Researcher: The target is a CdiI immunity protein domain-containing protein from Micromonospora: MPFETLTYLAQWFHQDYDLLAPTPADLVRDFLATEEPQTVEELRRDLDQLAATDPTEEEVRALWLDHARSSYDPVQHGSSYLEWIRQIREIVAAGS

The starting binder is a nanobody: EVQLVESGGGLVQAGGSLRLSCVASGIKHLSPNMAWYRQPPGNERDWVATIYIGVTDYADSVKGRFTVSRDNAKNTLYLQMNSLEPEDTATYYCWDDIREIWGQGTLVTVSS

Predicted starting complex, target first:
């Protein structure tokens, strides 16, 4: 399955995710701080590969919510699926 | 194909300890949401322990005696069982809560 590590990040967002960190972005930062450098690099590659496909909102929604079964829905918090992926990419890039 | 394979079961005397392993294959990352269940002979499958990111939880009957843990480098979920009692006799199953798949089980028999 392509995007296995992005899927893994999305699965960190279980039903109680909001007790783990103050914001979804902070939970992504905790993932980067906790996981091995190889996993973080795999996440970067997944994000770059996904972006290169020029995905639609629905394709990212399908990956993040339907396939990964994440409990965090960016649209319900005033964002979009594409903006959320862009935000994750910025967070990953900042940690380099 | 994703598979879960349990091991480490066997015959042990009351008061003893065992460590069960559940190895996941066909995946890059062990699911963040995993659990252990057990099925005593002639009975239904009962929840034993759950592990999520930042969370572990246990059935009252095993609290303080059993510990769930994971080793992501080995794609392995563990159940450390201490102070075993005859009532712990069961087939123990690994459960992937995200993929909704079971392992095949490993038998634990605790003798008096």
């Amino acid at each position: 399955m392509p995007f296995e590590t992005l899927t893994y990040l999305a699965q960190w967002f279980h039903q109680d995710y909001d007790l783990l960190a103050p914001t979804p972005a902070d939970l992504v930062r905790d993932f980067l701080a906790t996981e091995e450098p190889q996993t973080v690099e795999e996440l970067r590659r997944d994000l770059d590969q996904l972006a290169a496909t020029d995905p639609t909102e629905e394709e990212v929604r399908a990956l993040w919510l339907d396939h990964a079964r994440s409990s965090y829905d960016p649209v319900q918090h005033g964002s979009s699926y594409l903006e959320w992926i862009r935000q994750i990419r910025e967070i990953v890039a900042a940690g380099s | 194909e994703v598979q879960l394979v349990e091991s480490g079961g066997g015959l042990v005397q009351a008061g003893g300890s065992l460590r069960l392993s559940c190895v996941a294959s066909g995946i890059k990352h062990l699911s963040p949401n995993m659990a252990w269940y057990r099925q005593p002979p002639g009975n239904e499958r009962d929840w034993v322990a759950t592990i999520y990111i930042g969370v572990t939880d246990y059935a009252d009957s095993v609290k303080g005696r059993f510990t769930v843990s994971r080793d992501n480098a080995k794609n392995t979920l563990y159940l450390q069982m201490n102070s075993l009692e005859p009532e712990d006799t069961a087939t123990y199953y690994c459960w992937d809560d995200i993929r909704e798949i079971w392992g095949q089980g490993t038998l634990v028999t605790v003798s008096s």

Where do they meet?

Modeller: The structures and binding effects here are all computed predictions, and none is measured. Numbering is sequential along each chain, with no antibody scheme.

The site is mostly helical. In the binder's CDR1 loop, Lys28 lies against target Glu4 and makes a backbone hydrogen bond to it. Binder His29 hydrogen-bonds to target Thr5 and rests against Thr5, Tyr8 and Thr39, while binder Pro32 meets target Tyr8 and Gln11. In CDR2, Tyr52 touches target His14, a loop residue, and Ile53 sits against target Trp12 and Leu20, with a backbone hydrogen bond to His14. In CDR3, Ile98 contacts target Gln11.

Researcher: With that design as the baseline, what does I53M+I98D do?

Modeller: It gives a large predicted loss. The mutant cannot be placed reliably, so its contacts are unknown. Methionine puts a longer, more flexible chain by target Trp12 and Leu20, and aspartate replaces the hydrocarbon against target Gln11 with a charge. Either could be responsible.

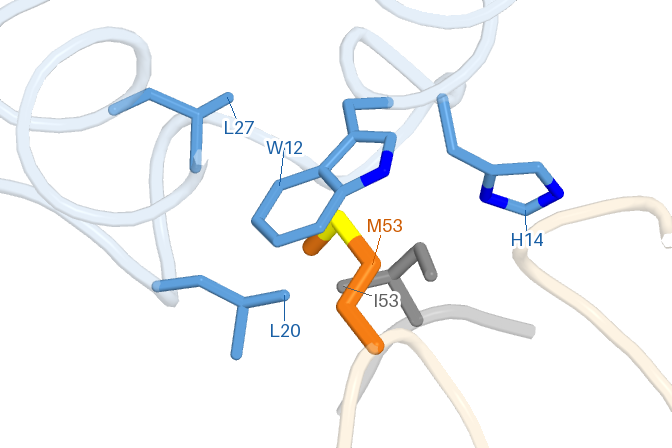
I53M beside target Trp12, His14 and Leu20, with the old side chain gray, the new one orange and target residues blue. Each close-up shows one of several predicted models, with close polar atoms joined by dashes; the text counts only contacts that most of the models share.

Researcher: What about Y52E+I53L?

Modeller: It is predicted to bind far worse, and no dependable pose emerges. Glutamate removes the aromatic ring that meets target His14. Leucine stays hydrophobic but branches farther from the backbone than isoleucine, which may alter the fit against target Trp12 and Leu20.

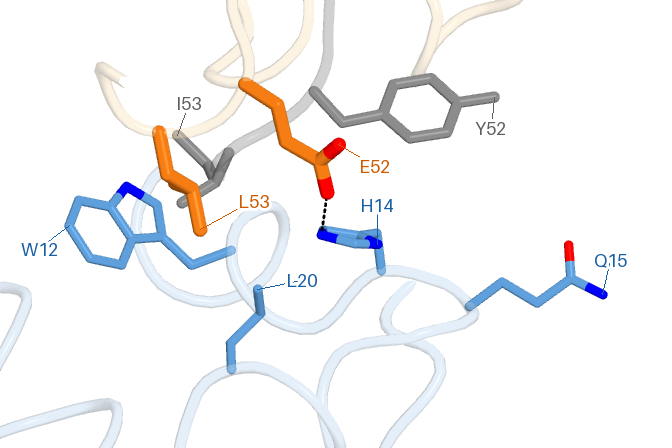
Y52E+I53L with target Trp12, His14, Gln15 and Leu20.

Researcher: And N33L+G54A?

Modeller: That is predicted to be neutral, so the baseline stays. Binder Leu33 rests against target His14, which asparagine only grazes, while Ala54 loses glycine's faint contact with target Leu20. Binder Tyr52 gains hydrogen bonds to the target backbone at Trp12 and His14, plus contact with Tyr17. However, binder His29 stops packing against target Thr5, and binder Ile53 loses its backbone bond to target His14. These shifts may cancel out.

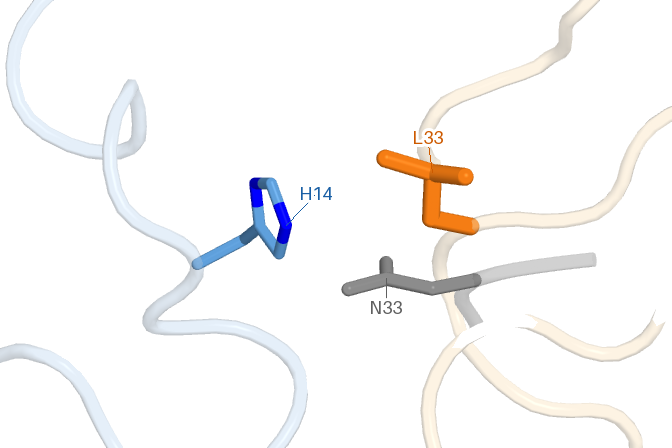
N33L next to target His14.

Researcher: How does I27L+K28N fare?

Modeller: By the model, it is much less likely to bind, and its position is uncertain. Both original CDR1 residues meet target Glu4, Ile27 only lightly. Removing a positive charge near that acidic side chain could matter, but the two changes cannot be separated.

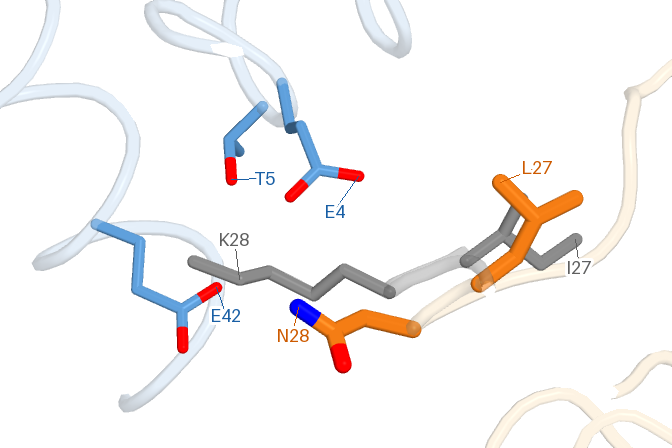
I27L+K28N laid onto the baseline pose, near target Glu4, Thr5 and Glu42.

Researcher: What happens with P32Y+I53T?

Modeller: The pair is predicted to be strongly deleterious, with no trustworthy arrangement to inspect. Proline restricts the backbone, so a bulky tyrosine may reshape CDR1 where it meets target Tyr8 and Gln11. Threonine keeps isoleucine's branching but brings a hydroxyl to the hydrophobic patch at target Trp12 and Leu20.

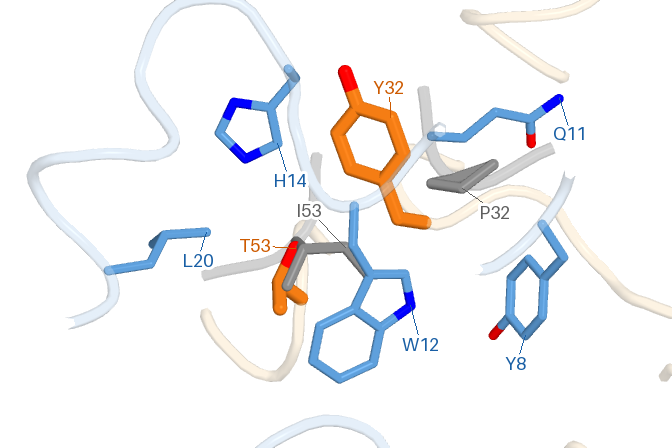
P32Y+I53T among target Tyr8, Gln11, Trp12 and Leu20.

Researcher: What does I27V+I53L give?

Modeller: A predicted loss. Valine trims a residue that just brushes target Glu4, and leucine changes the shape presented to target Trp12 and Leu20. Both are conservative, which suggests that hydrophobicity alone is not enough, though the pose is too uncertain to show why.

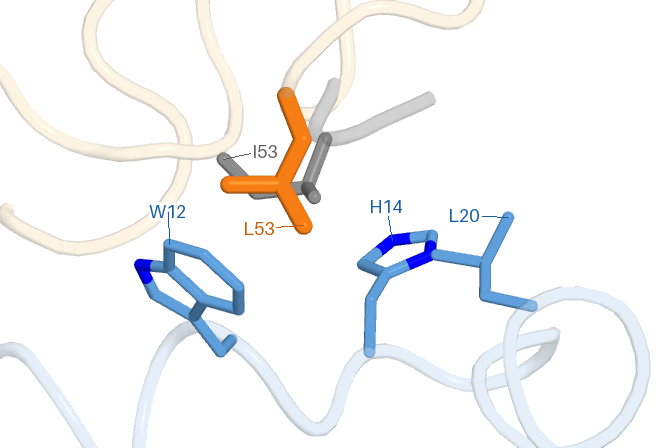
I53L beside target Trp12, His14 and Leu20.

Researcher: And K28V+I53L?

Modeller: This mutant is predicted to bind much worse, and its contacts cannot be assigned. Valine removes lysine's reach and charge by target Glu4. Leucine at binder position 53 is becoming a suspect, but it always comes with another change.

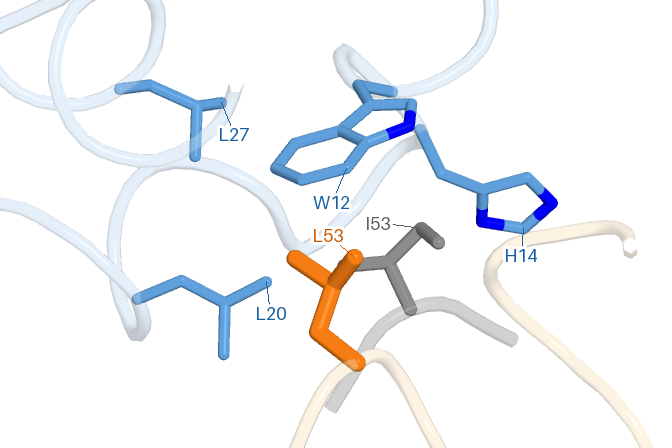
I53L with target Trp12, His14, Leu20 and Leu27.

Researcher: How about K28L+L30Y?

Modeller: It is predicted to be very harmful, leaving no clear placement. Leucine puts plain hydrocarbon beside acidic target Glu4, while tyrosine enlarges a CDR1 residue that hardly reaches target Tyr8. The missing lysine is a plausible cause, though unproven.

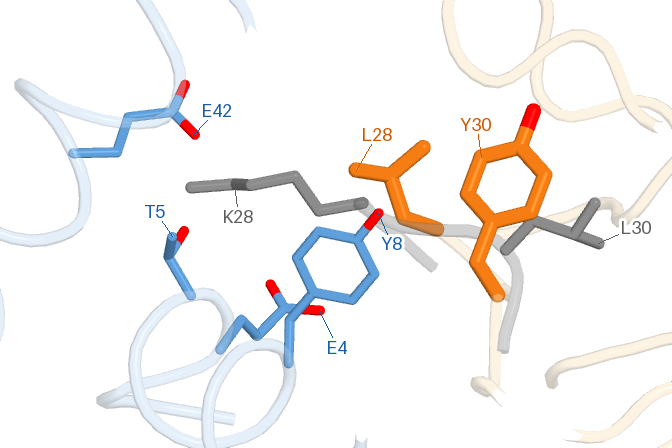
K28L+L30Y laid onto the baseline pose, with target Glu4, Thr5, Tyr8 and Glu42.

Researcher: What is the effect of I27S+P32F?

Modeller: A large predicted loss. Serine makes binder position 27 small and polar, and phenylalanine replaces the compact proline against target Tyr8 and Gln11. Either might disturb the shape of CDR1, but there is no reliable structure to confirm that.

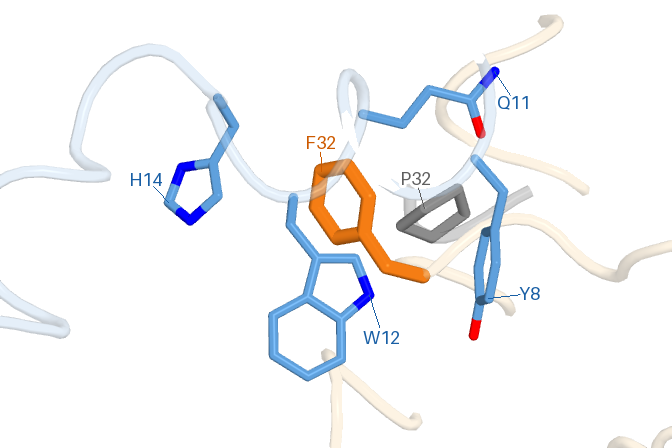
P32F near target Tyr8, Gln11, Trp12 and His14.

Researcher: And H29W+P32Y?

Modeller: By the model, it is far less likely to bind, and it finds no convincing position. Tryptophan is larger than histidine and places its hydrogen-bond donor differently, which could spoil the bond to target Thr5. Losing the proline against target Tyr8 and Gln11 could equally account for the result.

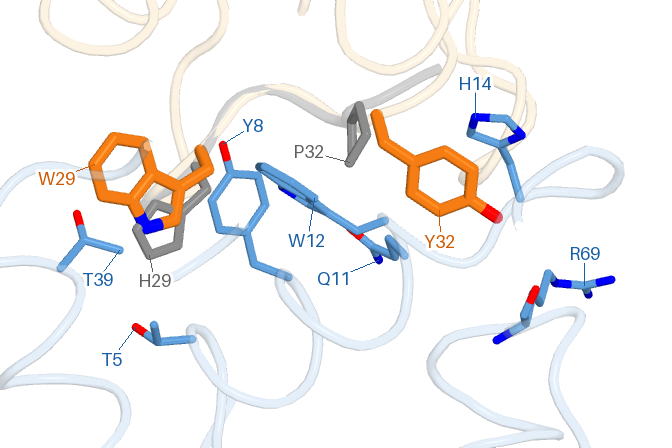
H29W+P32Y laid onto the baseline pose, with target Thr5, Tyr8, Gln11 and Thr39.

Researcher: What does P32N+N33L do?

Modeller: It is predicted to bind far worse, with the new contacts unresolved. Since N33L, next to target His14, also appears in a neutral mutant, suspicion falls on P32N. Even a small replacement may lack the rigidity and nonpolar surface that proline offers target Tyr8 and Gln11.

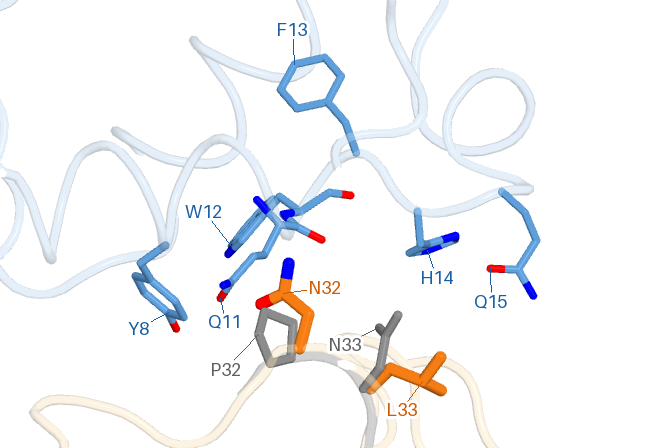
P32N+N33L laid onto the baseline pose, beside target Tyr8, Gln11, Trp12 and His14.

Researcher: How does P32M+I98M compare?

Modeller: It is predicted to be strongly deleterious, and the binder's placement is unclear. Both original residues touch target Gln11. Methionines keep those positions nonpolar, but their flexible chains may be poor substitutes for a ring and a branched side chain.

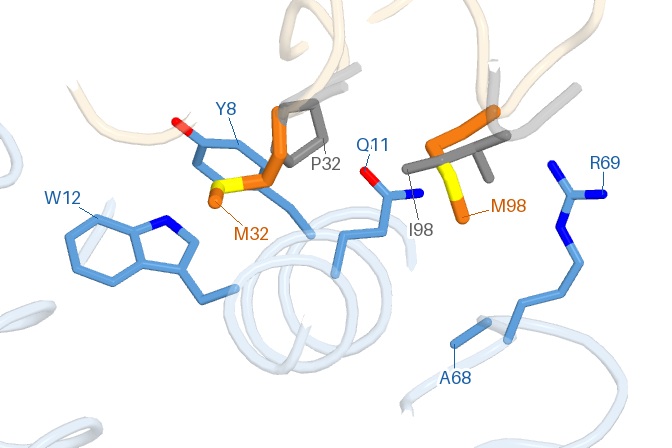
P32M+I98M with target Tyr8, Gln11, Trp12 and Arg69.

Researcher: What about H29L+N33Q?

Modeller: That brings a large predicted loss, without a dependable pose. Leucine's side chain cannot reproduce histidine's hydrogen bond to target Thr5 or its flat face against Tyr8. Glutamine lengthens the binder residue near target His14 and may also contribute.

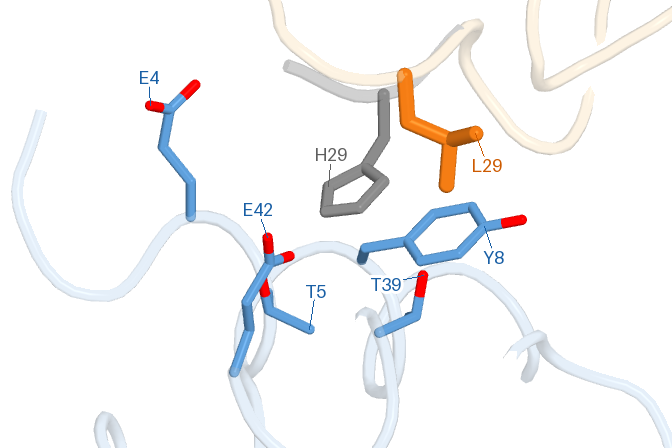
H29L laid onto the baseline pose, near target Thr5, Tyr8 and Thr39.

Researcher: And H29Y+I53V?

Modeller: It is predicted to bind far better and becomes the baseline. Binder Tyr29 keeps the hydrogen bond to target Thr5 and the packing against Thr5, Tyr8 and Thr39, and adds a hydrogen bond to Glu42, presumably through the longer reach of its hydroxyl. The smaller binder Val53 still covers target Trp12 and Leu20, without the backbone bond to His14.

Nearby, binder Lys28 trades its backbone bond to target Glu4 for a salt bridge with Glu42, and binder Asn33 now lies against target His14 and hydrogen-bonds to it. Both changes carry forward, and neither can take sole credit.

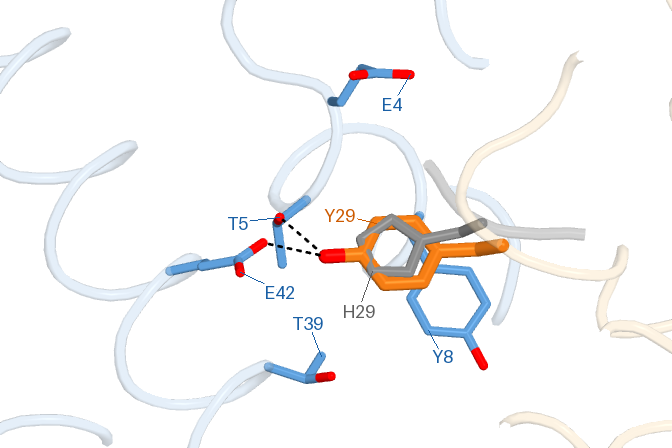
H29Y among target Thr5, Tyr8, Thr39 and Glu42.

Researcher: From that baseline, what does V53I+D57E do?

Modeller: It is predicted to be very harmful. The restored isoleucine touches target Trp12 and Leu20 just as valine does, and binder position 57 has no stable target contact either way. What disappears are hydrogen bonds: from binder Asn33 to target His14, and those that binder Tyr52 makes in this baseline to the target backbone at Trp12 and His14. Isoleucine's extra carbon may shift its neighbours, although an indirect effect of D57E remains possible.

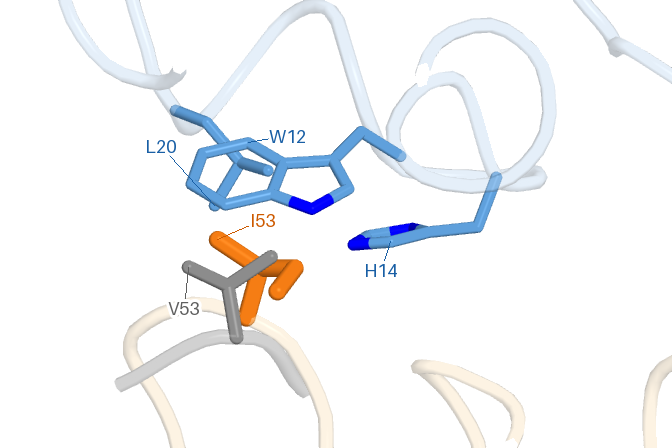
V53I beside target Trp12, His14 and Leu20.

Researcher: How does Y29L+V55M fare?

Modeller: By the model, it is much less likely to bind, and no reliable complex emerges. Leucine has no polar group to maintain tyrosine's bonds to target Thr5 and Glu42. In CDR2, methionine also replaces a compact valine resting on target Leu20.

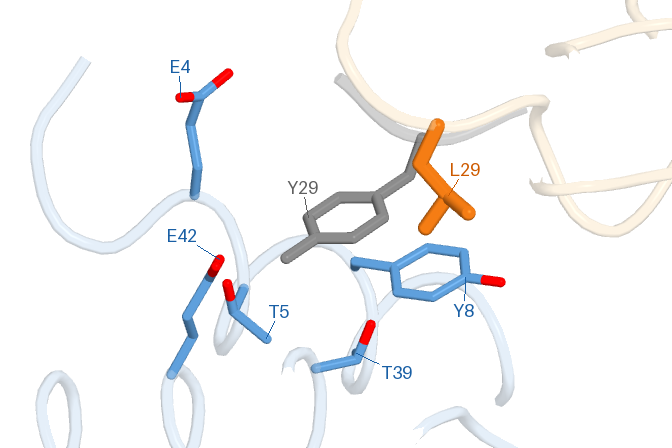
Y29L laid onto the baseline pose, with target Thr5, Tyr8, Thr39 and Glu42.

Researcher: And Y29I+V55P?

Modeller: This is also a large predicted loss with uncertain geometry. Isoleucine lacks both the ring that meets target Tyr8 and a hydroxyl for Glu42, while proline may distort CDR2 near target Leu20. The result fits a preference for a polar aromatic at binder position 29, without isolating it.

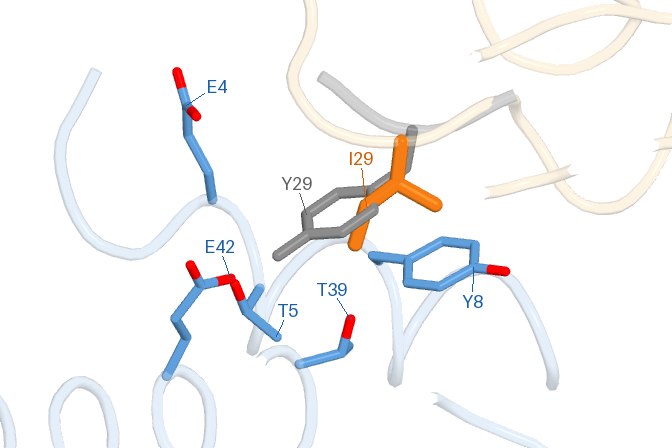
Y29I near target Thr5, Tyr8, Thr39 and Glu42.

Researcher: What happens with L30W+N33R?

Modeller: It is predicted to be harmless but no better, so neither change is kept. Binder Trp30 only skims target Tyr8, as leucine does, so its bulk appears to go unused. Binder Arg33 stays against target His14 and exchanges asparagine's hydrogen bond to that residue for one to the target backbone at Gln15, perhaps an even trade.

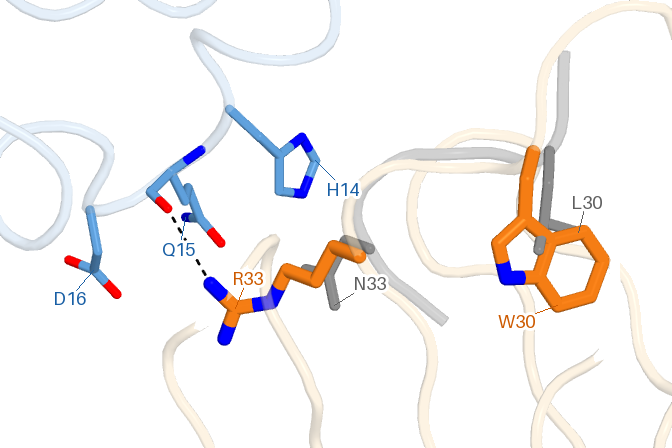
L30W+N33R with target His14, Gln15 and Asp16.

Researcher: What about Y52F+G54R?

Modeller: It is predicted to bind better, and both changes join the baseline. Where glycine has no lasting contact, binder Arg54 lies along target Leu20 and forms a salt bridge with Asp30, a good match for a long chain with a positive tip. Binder Phe52 gives up tyrosine's bonds to the target backbone, but keeps its packing against His14, Tyr17 and Leu20 and extends it to Trp12. Binder Val55 also picks up target Leu19. The new contacts seem to outweigh the lost bonds, though each change's share is unknown.

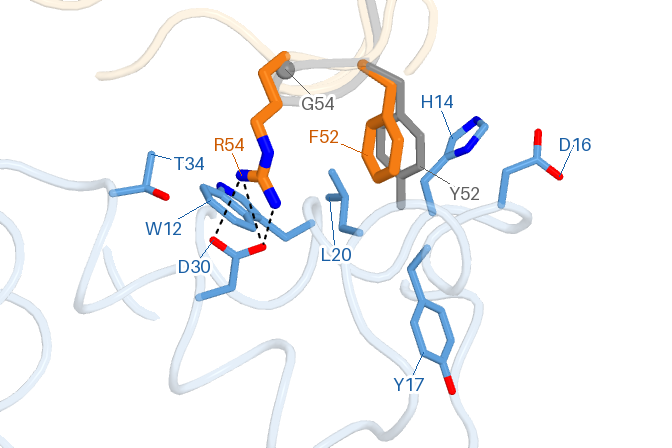
Y52F+G54R among target Trp12, His14, Tyr17, Leu20 and Asp30.

Researcher: Which design is best overall?

Modeller: The one carrying H29Y+Y52F+I53V+G54R, which has a confidently modelled interface and is predicted to bind far better than the start: EVQLVESGGGLVQAGGSLRLSCVASGIKYLSPNMAWYRQPPGNERDWVATIFVRVTDYADSVKGRFTVSRDNAKNTLYLQMNSLEPEDTATYYCWDDIREIWGQGTLVTVSS

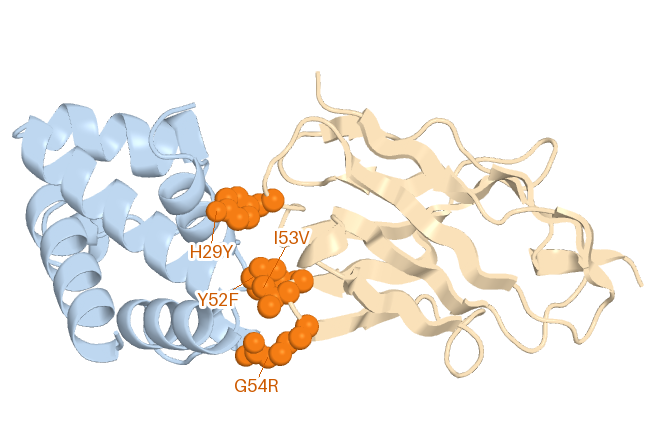
The whole final complex, with the target pale blue, the binder pale orange and side chains that differ from the start as orange spheres.

Researcher: So what does this target want from a binder?

Modeller: The predictions favor hydrophobic packing flanked by positive charges that reach the target's acidic residues. In CDR1, that means lysine at 28 for target Glu42, a hydrogen-bonding aromatic such as tyrosine at 29 for target Thr5, Tyr8 and Glu42, and proline at 32 against target Tyr8, Gln11 and Trp12. Binder position 33, beside target His14, appears more tolerant.

In CDR2, they favor an aromatic ring at 52 and a small valine at 53 over target Trp12 and Leu20, arginine at 54 for target Asp30, and valine at 55 by target Leu19. In CDR3, Ile98 rests on target Gln11 and makes a backbone hydrogen bond to target Arg69, which also forms a salt bridge with binder Glu100.

The predictions argue against replacing binder Pro32, removing the charge at 28, putting aliphatic side chains at 29, or using anything larger or more polar than valine at 53. Because every mutant pairs two changes, these preferences for individual positions remain inferences.